# Computed mutations at the interface between a nanobody and a PIN domain

## The target surface

The target was a PIN domain-containing protein from Campylobacterales, and the binder was a nanobody, a single antibody domain that grips mainly with three loops, CDR1 to CDR3. The surface it covered joined greasy helix faces to an exposed tyrosine and a strongly acidic loop, with short strand segments alongside. Structures and outcomes alike were computed, not measured: they are plausible predictions that no experiment has confirmed.

Target sequence: MKTIYLLDTNIISYLADPNSPYRDKIKKKLLSLSEDDIVSVSIITLYELSYGLNTFDGASENKYIFEDGLMFIREYLDIYSLDIAEVDIFGILKSEYKESTGIAKTAIKKKDLDFLILATAINHNAVLVSNDTIFSKIAQTSPNLKYENWTK

Starting binder sequence: QVQLQESGGGLEQPGGSLRLSCATSGVPVRDYNVGWYRQAPGKQRELVATFFWIGKTKYADFVEGRFTISRDNAKNTVYLQMNGLRPEDTAVYYCHAIEALGLPGDDPDYWGQGTQVTVSS

Predicted starting complex, target first:
């Protein structure tokens, strides 16, 4: 059976950083996948990495992480653009998260990129791969979210 | 140690077909991105096609749908089916491998000895 994996930005960054303690575990998981599986990212991840590459606050050592992350995506991964089918998924999940956590209106706005990535994962019936705890929390209450943490 | 052995080259007429084989030994072929480069006399070596470890394929623009790369994990072999051959396809074809998840310049790559493809004009 073919499985679609959608990696978040942190997973790409760990994979691109030779000093990351998570790099080898993520590589091992990628190498264990079926040859029929698809490994993907959201277009949002490319935006985040491109911003990181072009900012002055990066050390020279950290700049190569963004460069290698973008190159890895272009070499190996499928890239999913945002889709109109994801609009209602986004609205429902963000509303449910606000209600269940009581998070302030201004604080939940900072999570918009996470909800965009999440909506893309659900629309493609993909496994969202991340170590961000927001997704493990959402997976407890949303049966449509498939979630794995490859840093454990 | 990764070892690559090409075969299947030869002389063909325009419009003809050849199938190149790259037998991989020392490692499972599925753990590598394995592909083909070619070099014509007086020209630089150029990518033809790659079969990535996860089954994704990539082709140079000049292939124009004429070539198909494939992998047989049981035979530890990657193939390049070449159809619609043209005189400009005349070159030595080299098998190339880089470990899965490897990036050019960061990780070691491996080359075969090459197999000659000649398409008469």
């Amino acid at each position: 059976m073919k499985t679609i994996y959608l990696l978040d930005t942190n997973i790409i960054s760990y994979l691109a950083d030779p000093n990351s303690p998570y790099r080898d575990k993520i590589k091992k998981k990628l190498l264990s996948l079926s040859e029929d599986d698809i490994v993907s990212v959201s277009i949002i991840t490319l935006y985040e990495l491109s911003y990181g590459l072009n900012t002055f606050d990066g050390a020279s050592e950290n700049k190569y992480i963004f460069e290698d992350g973008l190159m890895f995506i272009r070499e190996y991964l499928d890239i999913y653009s945002l889709d109109i089918a994801e609009v209602d998924i986004f609205g429902i999940l963000k509303s449910e998260y606000k209600e269940s956590t009581g998070i302030a209106k201004t604080a939940i706005k900072k999570k918009d990129l996470d909800f965009l990535i999440l909506a893309t994962a659900i629309n493609h019936n993909a496994v969202l791969v991340s170590n961000d705890t927001i997704f493990s929390k959402i997976a407890q209450t949303s049966p449509n979210l498939k979630y794995e943490n490859w840093t454990k | 140690q990764v070892q690559l052995q090409e075969s299947g080259g030869g002389l063909e007429q325009p419009g003809g077909s050849l199938r190149l084989s790259c037998a991989t030994s020392g490692v499972p072929v599925r753990d590598y991105n394995v592909g083909w480069y070619r070099q014509a006399p007086g020209k630089q070596r150029e990518l033809v096609a790659t079969f990535f470890w996860i089954g994704k394929t990539k082709y140079a623009d000049f292939v124009e749908g004429r070539f198909t790369i494939s992998r047989d994990n049981a035979k530890n072999t990657v193939y390049l089916q070449m159809n619609g051959l043209r005189p400009e396809d005349t070159a030595v074809y080299y098998c190339h491998a880089i470990e899965a998840l490897g990036l050019p310049g960061d990780d070691p790559d491996y080359w075969g000895q090459g197999t000659q493809v000649t398409v008469s004009s």

Residues are numbered sequentially along each chain, not by an antibody scheme. On the target, Lys27, Leu30, Leu31, Asp68, Met71 and Phe72 lay on helices, and Tyr76 ended the helix that carried Glu75. Leu33 to Asp37 formed the acidic loop, and Val39 and Asp78 lay in strands.

In the starting design, the binder's Asn33 (CDR1) and Phe52 and Trp53 (CDR2) met target Tyr76. Leu101 and Leu103 (CDR3) covered the helices. Lys56 (CDR2) paired with target Asp78, while framework residues Arg71 and Asn73 held target Glu35. This design was the first reference.

## Around Tyr76 and the helix faces

The mutant N33V+F52V+G102Y ranked worse than the reference. Asn33 had hydrogen-bonded to target Tyr76, Phe52 had lain against the same ring, and Gly102 (CDR3) had reached it through its backbone. No reliable placement was predicted for the new side chains. Valine cannot hydrogen-bond through its side chain, so N33V may have contributed, but the three effects could not be separated.

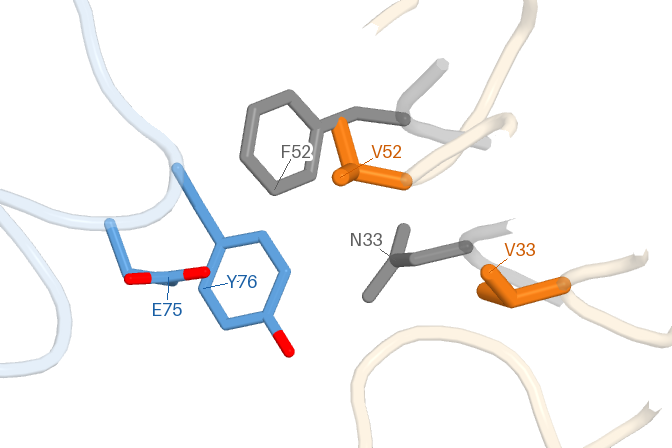
F52V and N33V near target Glu75 and Tyr76, with the old side chains in gray, the new ones in orange and the target's residues in blue. Only one of the repeated predictions is pictured each time, with dashes for its possible hydrogen bonds; some don't hold up in repeat predictions, and the text doesn't count them.

Mutation L103I, made alone in CDR3, was inferior by the score. Leu103 had nestled against target Asp68 and Met71, and the model could not settle where isoleucine would go. Since the two side chains are equally greasy, the likely difference was shape: isoleucine branches closer to the backbone.

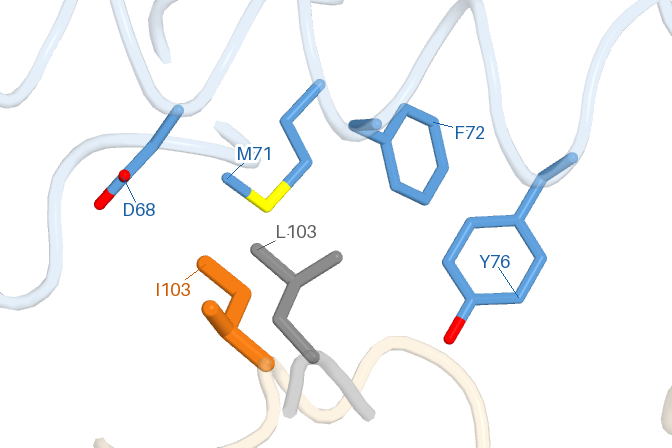
L103I near target Asp68, Met71, Phe72 and Tyr76.

F52L+K58Y+L101I was predicted to diminish binding relative to the reference. Phe52 had touched target Tyr76, Lys58 (CDR2) had only grazed target Glu75, and Leu101 had covered Lys27, Leu30, Leu31 and Phe72. The mutant's own contacts could not be read with confidence. K58Y removed a positive charge beside an acidic residue, a possible cost, though any of the three mutations could have been responsible.

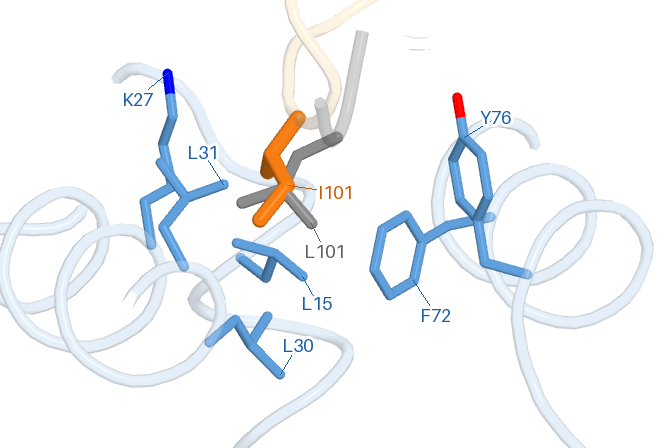
L101I near target Leu15, Lys27, Leu30, Leu31, Phe72 and Tyr76.

With W53V as its only mutation, the next mutant also ranked worse. Trp53 had spread over target Leu31 and Tyr76 from CDR2, whereas the position of Val53 remained uncertain. Valine is much smaller and not aromatic, so it probably covered less of this greasy, ring-bearing surface.

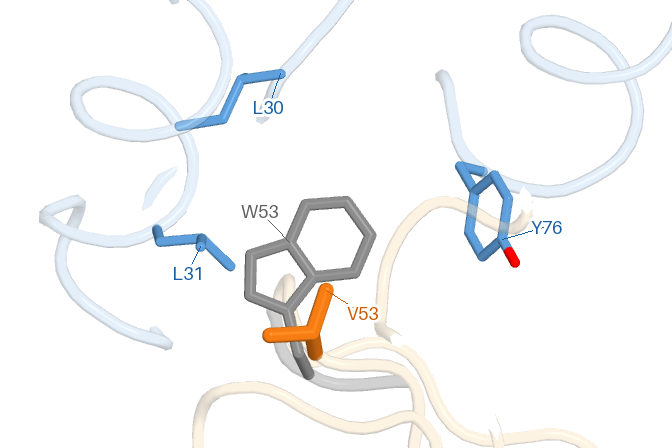
W53V near target Leu30, Leu31 and Tyr76.

The mutant R30N+K58N+L103I was inferior to the reference by the score. In CDR1, Arg30 had hydrogen-bonded to the backbone of target Leu33; Lys58 had made slight contact with Glu75, and Leu103 had packed on Asp68 and Met71. Again the new contacts were not dependable. L103I had already ranked worse alone, so it may have contributed here, but the shares of R30N and K58N stayed unknown.

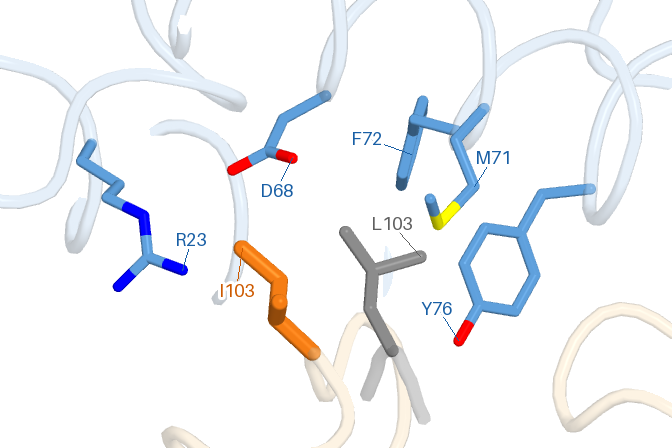
L103I near target Arg23, Asp68, Met71, Phe72 and Tyr76.

## The acidic loop

I54Q+G55R+G102T ranked better than the reference, and all three mutations were carried forward. Ile54 (CDR2) had packed on target Leu33 and Val39; Gln54 instead hydrogen-bonded to the backbone of Ser34 and Asp37 and lay against Glu35. Gly55, which had hardly met Glu35, became an arginine with salt bridges to Glu35 and Asp36. Thr102 kept the backbone hydrogen bond to Tyr76. Polar and positive side chains plausibly suited this acidic loop, although the gain belonged to the set and not to any one mutation.

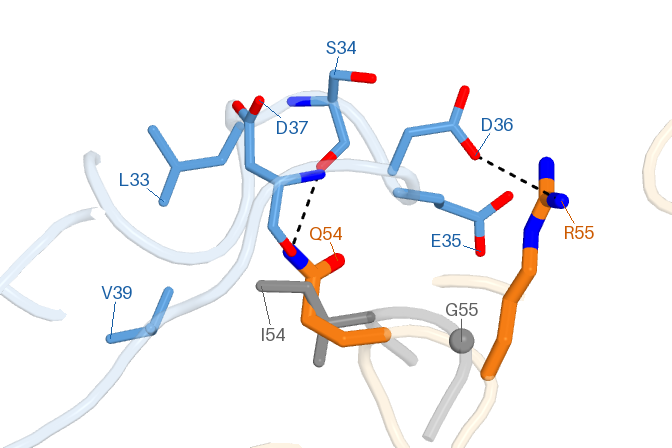
I54Q and G55R near target Leu33, Ser34, Glu35, Asp36, Asp37 and Val39.

## The greasy helix face under CDR3

Against this new reference, L101Y ranked about level and was not adopted. Tyr101 still packed on target Leu30, Leu31, Phe72 and Tyr76 and kept its backbone hydrogen bond to Tyr76, but it gave up Lys27. Elsewhere, Arg30 lost its bond to the Leu33 backbone, while the binder's Glu99 came to rest on Lys27 and Leu31. Tyrosine is large and partly greasy, which may be why it could stand in for leucine.

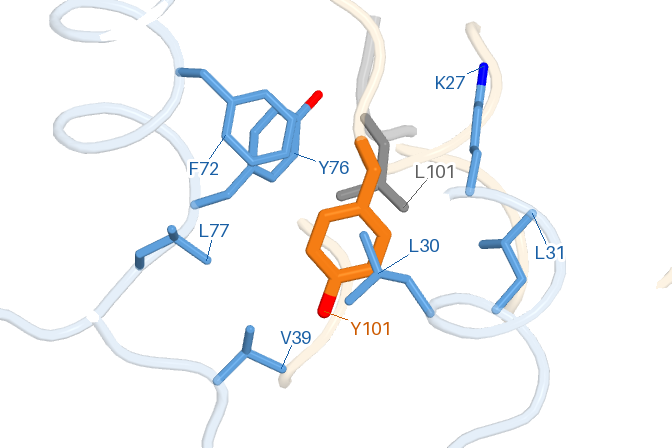
L101Y near target Lys27, Leu30, Leu31, Val39, Phe72, Tyr76, Leu77 and others drawn.

## The edge from Glu75 to Asp78

F52M+K56R was predicted to boost binding over the reference, and both CDR2 mutations were kept. Phe52 had by then only skimmed target Glu75 and Tyr76, whereas Met52 packed on both. Arg56 preserved the salt bridge that Lys56 had made with Asp78, and added hydrogen bonds to the backbone of Glu75 and Tyr76 and packing on Tyr76 and Leu77. Arginine keeps lysine's charge but can form more hydrogen bonds, a likely advantage here. The two contributions were not separated.

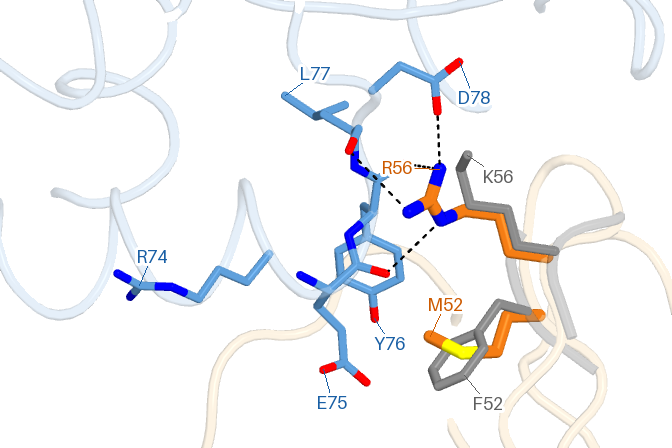
K56R and F52M near target Arg74, Glu75, Tyr76, Leu77 and Asp78.

## The base of CDR3 and the centre at Tyr76

Mutation I98T, at the start of CDR3, ranked better than the reference and was carried forward. Neither Ile98 nor Thr98 had a lasting contact with the target, and the only change recorded nearby was a loss, the salt bridge between the binder's Glu99 and target Lys27. The contacts therefore do not explain the gain.

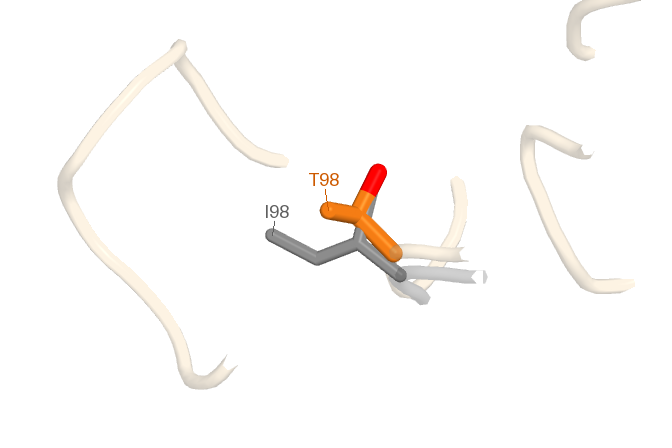
I98T, with no target residue close enough to be drawn.

N33Q, again a single mutation, was far inferior to the reference by the score. Gln33 still hydrogen-bonded to target Tyr76, as Asn33 had. Around it, however, Arg30 let go of the Leu33 backbone, Asn73 of Glu35, and Leu101 of its backbone bond to Tyr76, while Glu99 regained Lys27 and Leu103 reached Leu15 and Arg23. Glutamine has the same chemical group on a longer chain, so the extra length probably disturbed the fit.

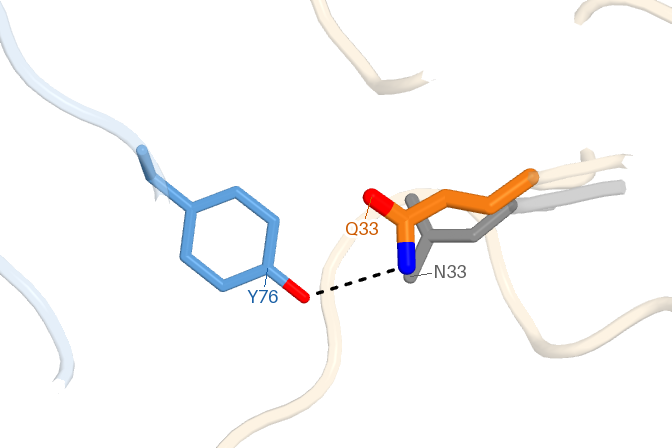
N33Q near target Tyr76.

## Arg56, Leu101 and the Asp68 corner

R30L+R56G+L101Y ranked far worse than the reference. Arg30 had bonded to the Leu33 backbone and touched Glu35; Arg56 had held the backbone of Glu75, Tyr76 and Leu77 and paired with Asp78; Leu101 had covered the helix face. None of the replacements could be placed reliably. L101Y had been neutral alone in an earlier reference, so suspicion falls on the loss of two positive charges near acidic residues, without showing which mattered more.

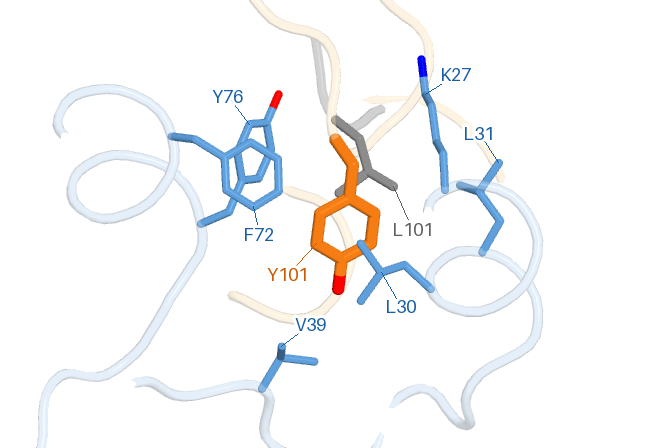
L101Y near target Lys27, Leu30, Leu31, Val39, Phe72 and Tyr76.

The mutant V29L+G105K left the ranking essentially unchanged, and the reference stood. Position 29 (CDR1) met no target residue before or after. At position 105 (CDR3), glycine had made no lasting contact, while Lys105 formed a salt bridge with target Asp68. The opposite charges explain the new contact, but not why it brought no clear gain.

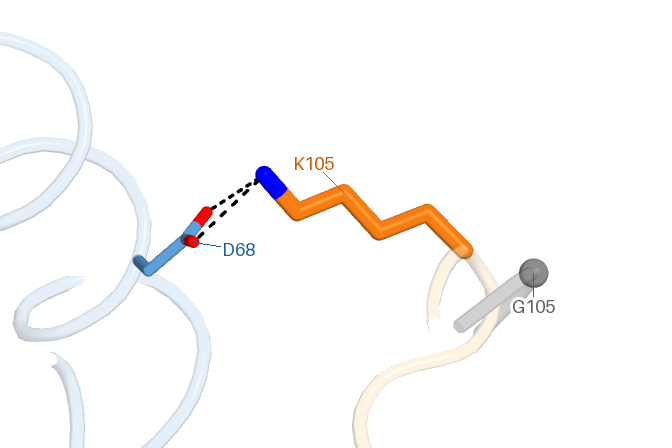
G105K near target Asp68.

R56F+L101V was predicted to diminish binding by a large margin. Arg56 had joined its salt bridge to Asp78 with several backbone hydrogen bonds, and Leu101 had packed on Lys27, Leu30, Leu31, Phe72 and Tyr76. The mutant's contacts could not be trusted. Phenylalanine has no charge to offer Asp78, and valine is smaller than leucine; either change, or both, may have hurt.

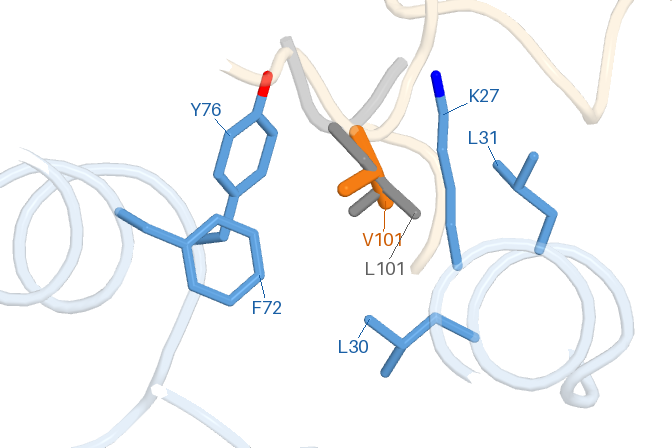
L101V near target Lys27, Leu30, Leu31, Phe72 and Tyr76.

## CDR2 against the acidic loop, and its neighbours

M52F+Q54K+R55G ranked far worse than the reference. Lys54 kept the hydrogen bonds to the backbone of Ser34 and Asp37 and added one to Glu35, and Phe52 exchanged Tyr76 for Glu75. Gly55 lost every contact that Arg55 had made, including salt bridges to Glu35 and Asp36, and Trp53 came away from Val39 and Tyr76. The missing charge at position 55 was a plausible cause, though not an isolated one.

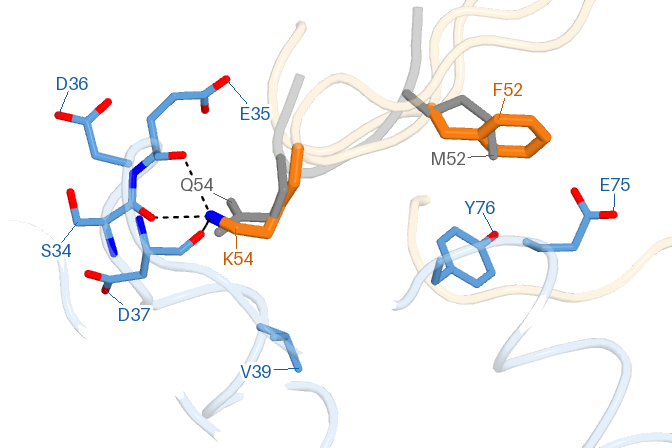
Q54K and M52F near target Ser34, Glu35, Asp36, Asp37, Val39, Glu75 and Tyr76.

Tested alone, G105K ranked about the same as the reference and was not adopted. Lys105 again paired with target Asp68, where glycine had offered nothing. The attraction of opposite charges was evidently not enough, in the prediction, to shift the ranking.

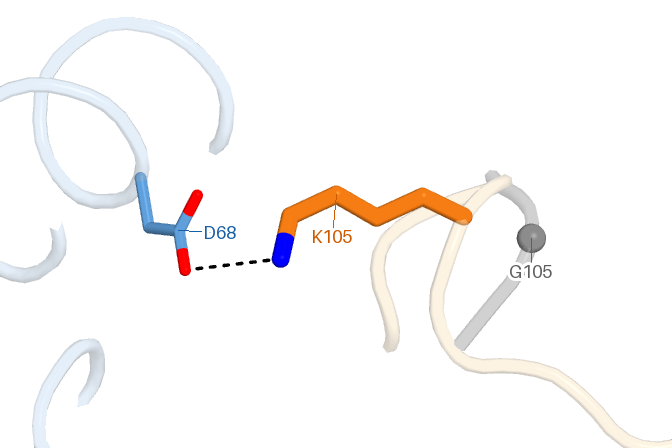
G105K near target Asp68.

R56L+P104F was far inferior by the score. Leu56 packed only on target Tyr76, losing Arg56's salt bridge to Asp78 and its hydrogen bonds to the backbone of Glu75, Tyr76 and Leu77. At position 104 (CDR3), phenylalanine grazed Met71 and Glu75 where proline had grazed Met71. Leucine can neither carry charge nor hydrogen-bond through its side chain, which probably weighed heavily, although P104F was not tested apart.

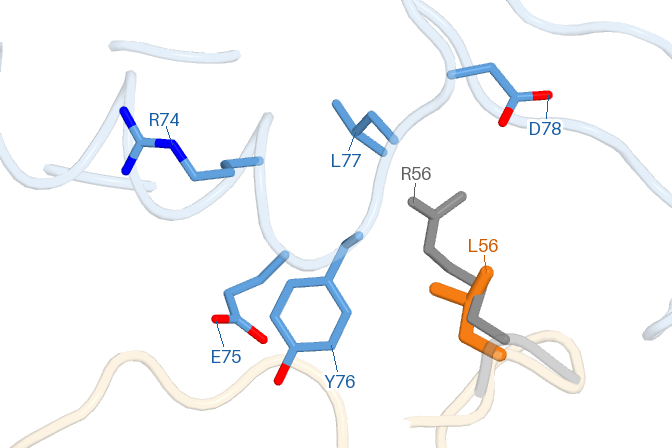
R56L near target Arg74, Glu75, Tyr76, Leu77 and Asp78.

Q54K+R55G+L103T was likewise predicted to diminish binding greatly. Lys54 once more bonded to the loop backbone, and Gly55 once more left Glu35 and Asp36 without their salt bridges. Thr103 held Asp68 and Phe72 but lost Met71. Threonine is smaller and more polar than leucine, so it may have added to the harm, in a share that cannot be assigned.

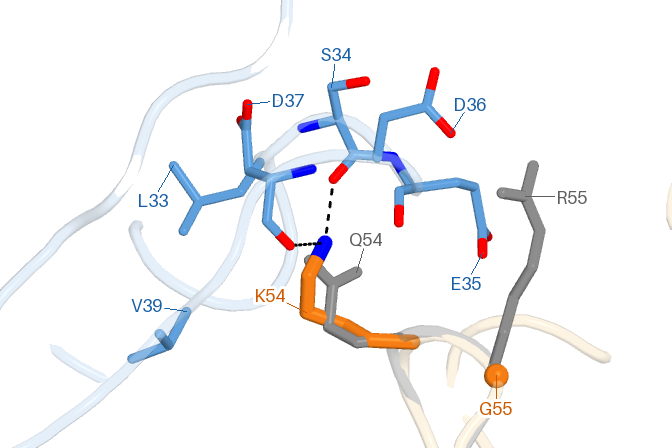
Q54K and R55G near target Leu33, Ser34, Glu35, Asp36, Asp37 and Val39.

The reference therefore remained the design carrying F52M, I54Q, G55R, K56R, I98T and G102T. It was the overall best, and ranked far better than the starting design.

Best binder sequence: QVQLQESGGGLEQPGGSLRLSCATSGVPVRDYNVGWYRQAPGKQRELVATFMWQRRTKYADFVEGRFTISRDNAKNTVYLQMNGLRPEDTAVYYCHATEALTLPGDDPDYWGQGTQVTVSS

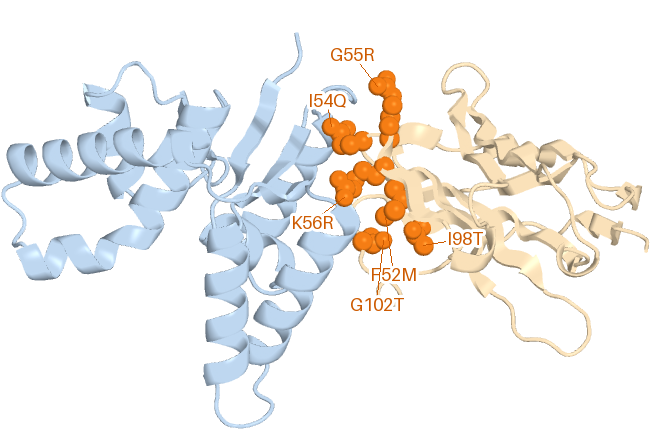
The whole final complex, with the target in pale blue, the binder in pale orange and the side chains that differ from the start as orange spheres.

## What this target wants from a binder

The predictions favor a greasy, well-shaped centre flanked by positive charge. Facing Tyr76 and the helices, they favor Trp53, Leu103 and Asn33: valine at 53, isoleucine at 103 and glutamine at 33 each ranked worse alone. Position 101 accepted leucine or tyrosine, while isoleucine and valine appeared only in losing combinations. Position 102 worked through its backbone, and threonine there was compatible with a gain.

Along the acidic loop, the favored pair was Gln54 with Arg55; both mutants that replaced it with lysine and glycine fell far behind, each with a further mutation. Arg56 suited the edge at Asp78, and glycine, phenylalanine and leucine there all belonged to mutants that ranked far worse. Met52 came in alongside Arg56, so its own value is unproven. Keeping Arg30 and Lys58 seems prudent, though neither was tested alone.

What to avoid, then, is stripping positive charge from the acidic rim, or altering the size and shape of the central side chains. A new salt bridge is no guarantee either, as Lys105 showed, and the benefit of Thr98 is a reminder that contacts do not account for everything.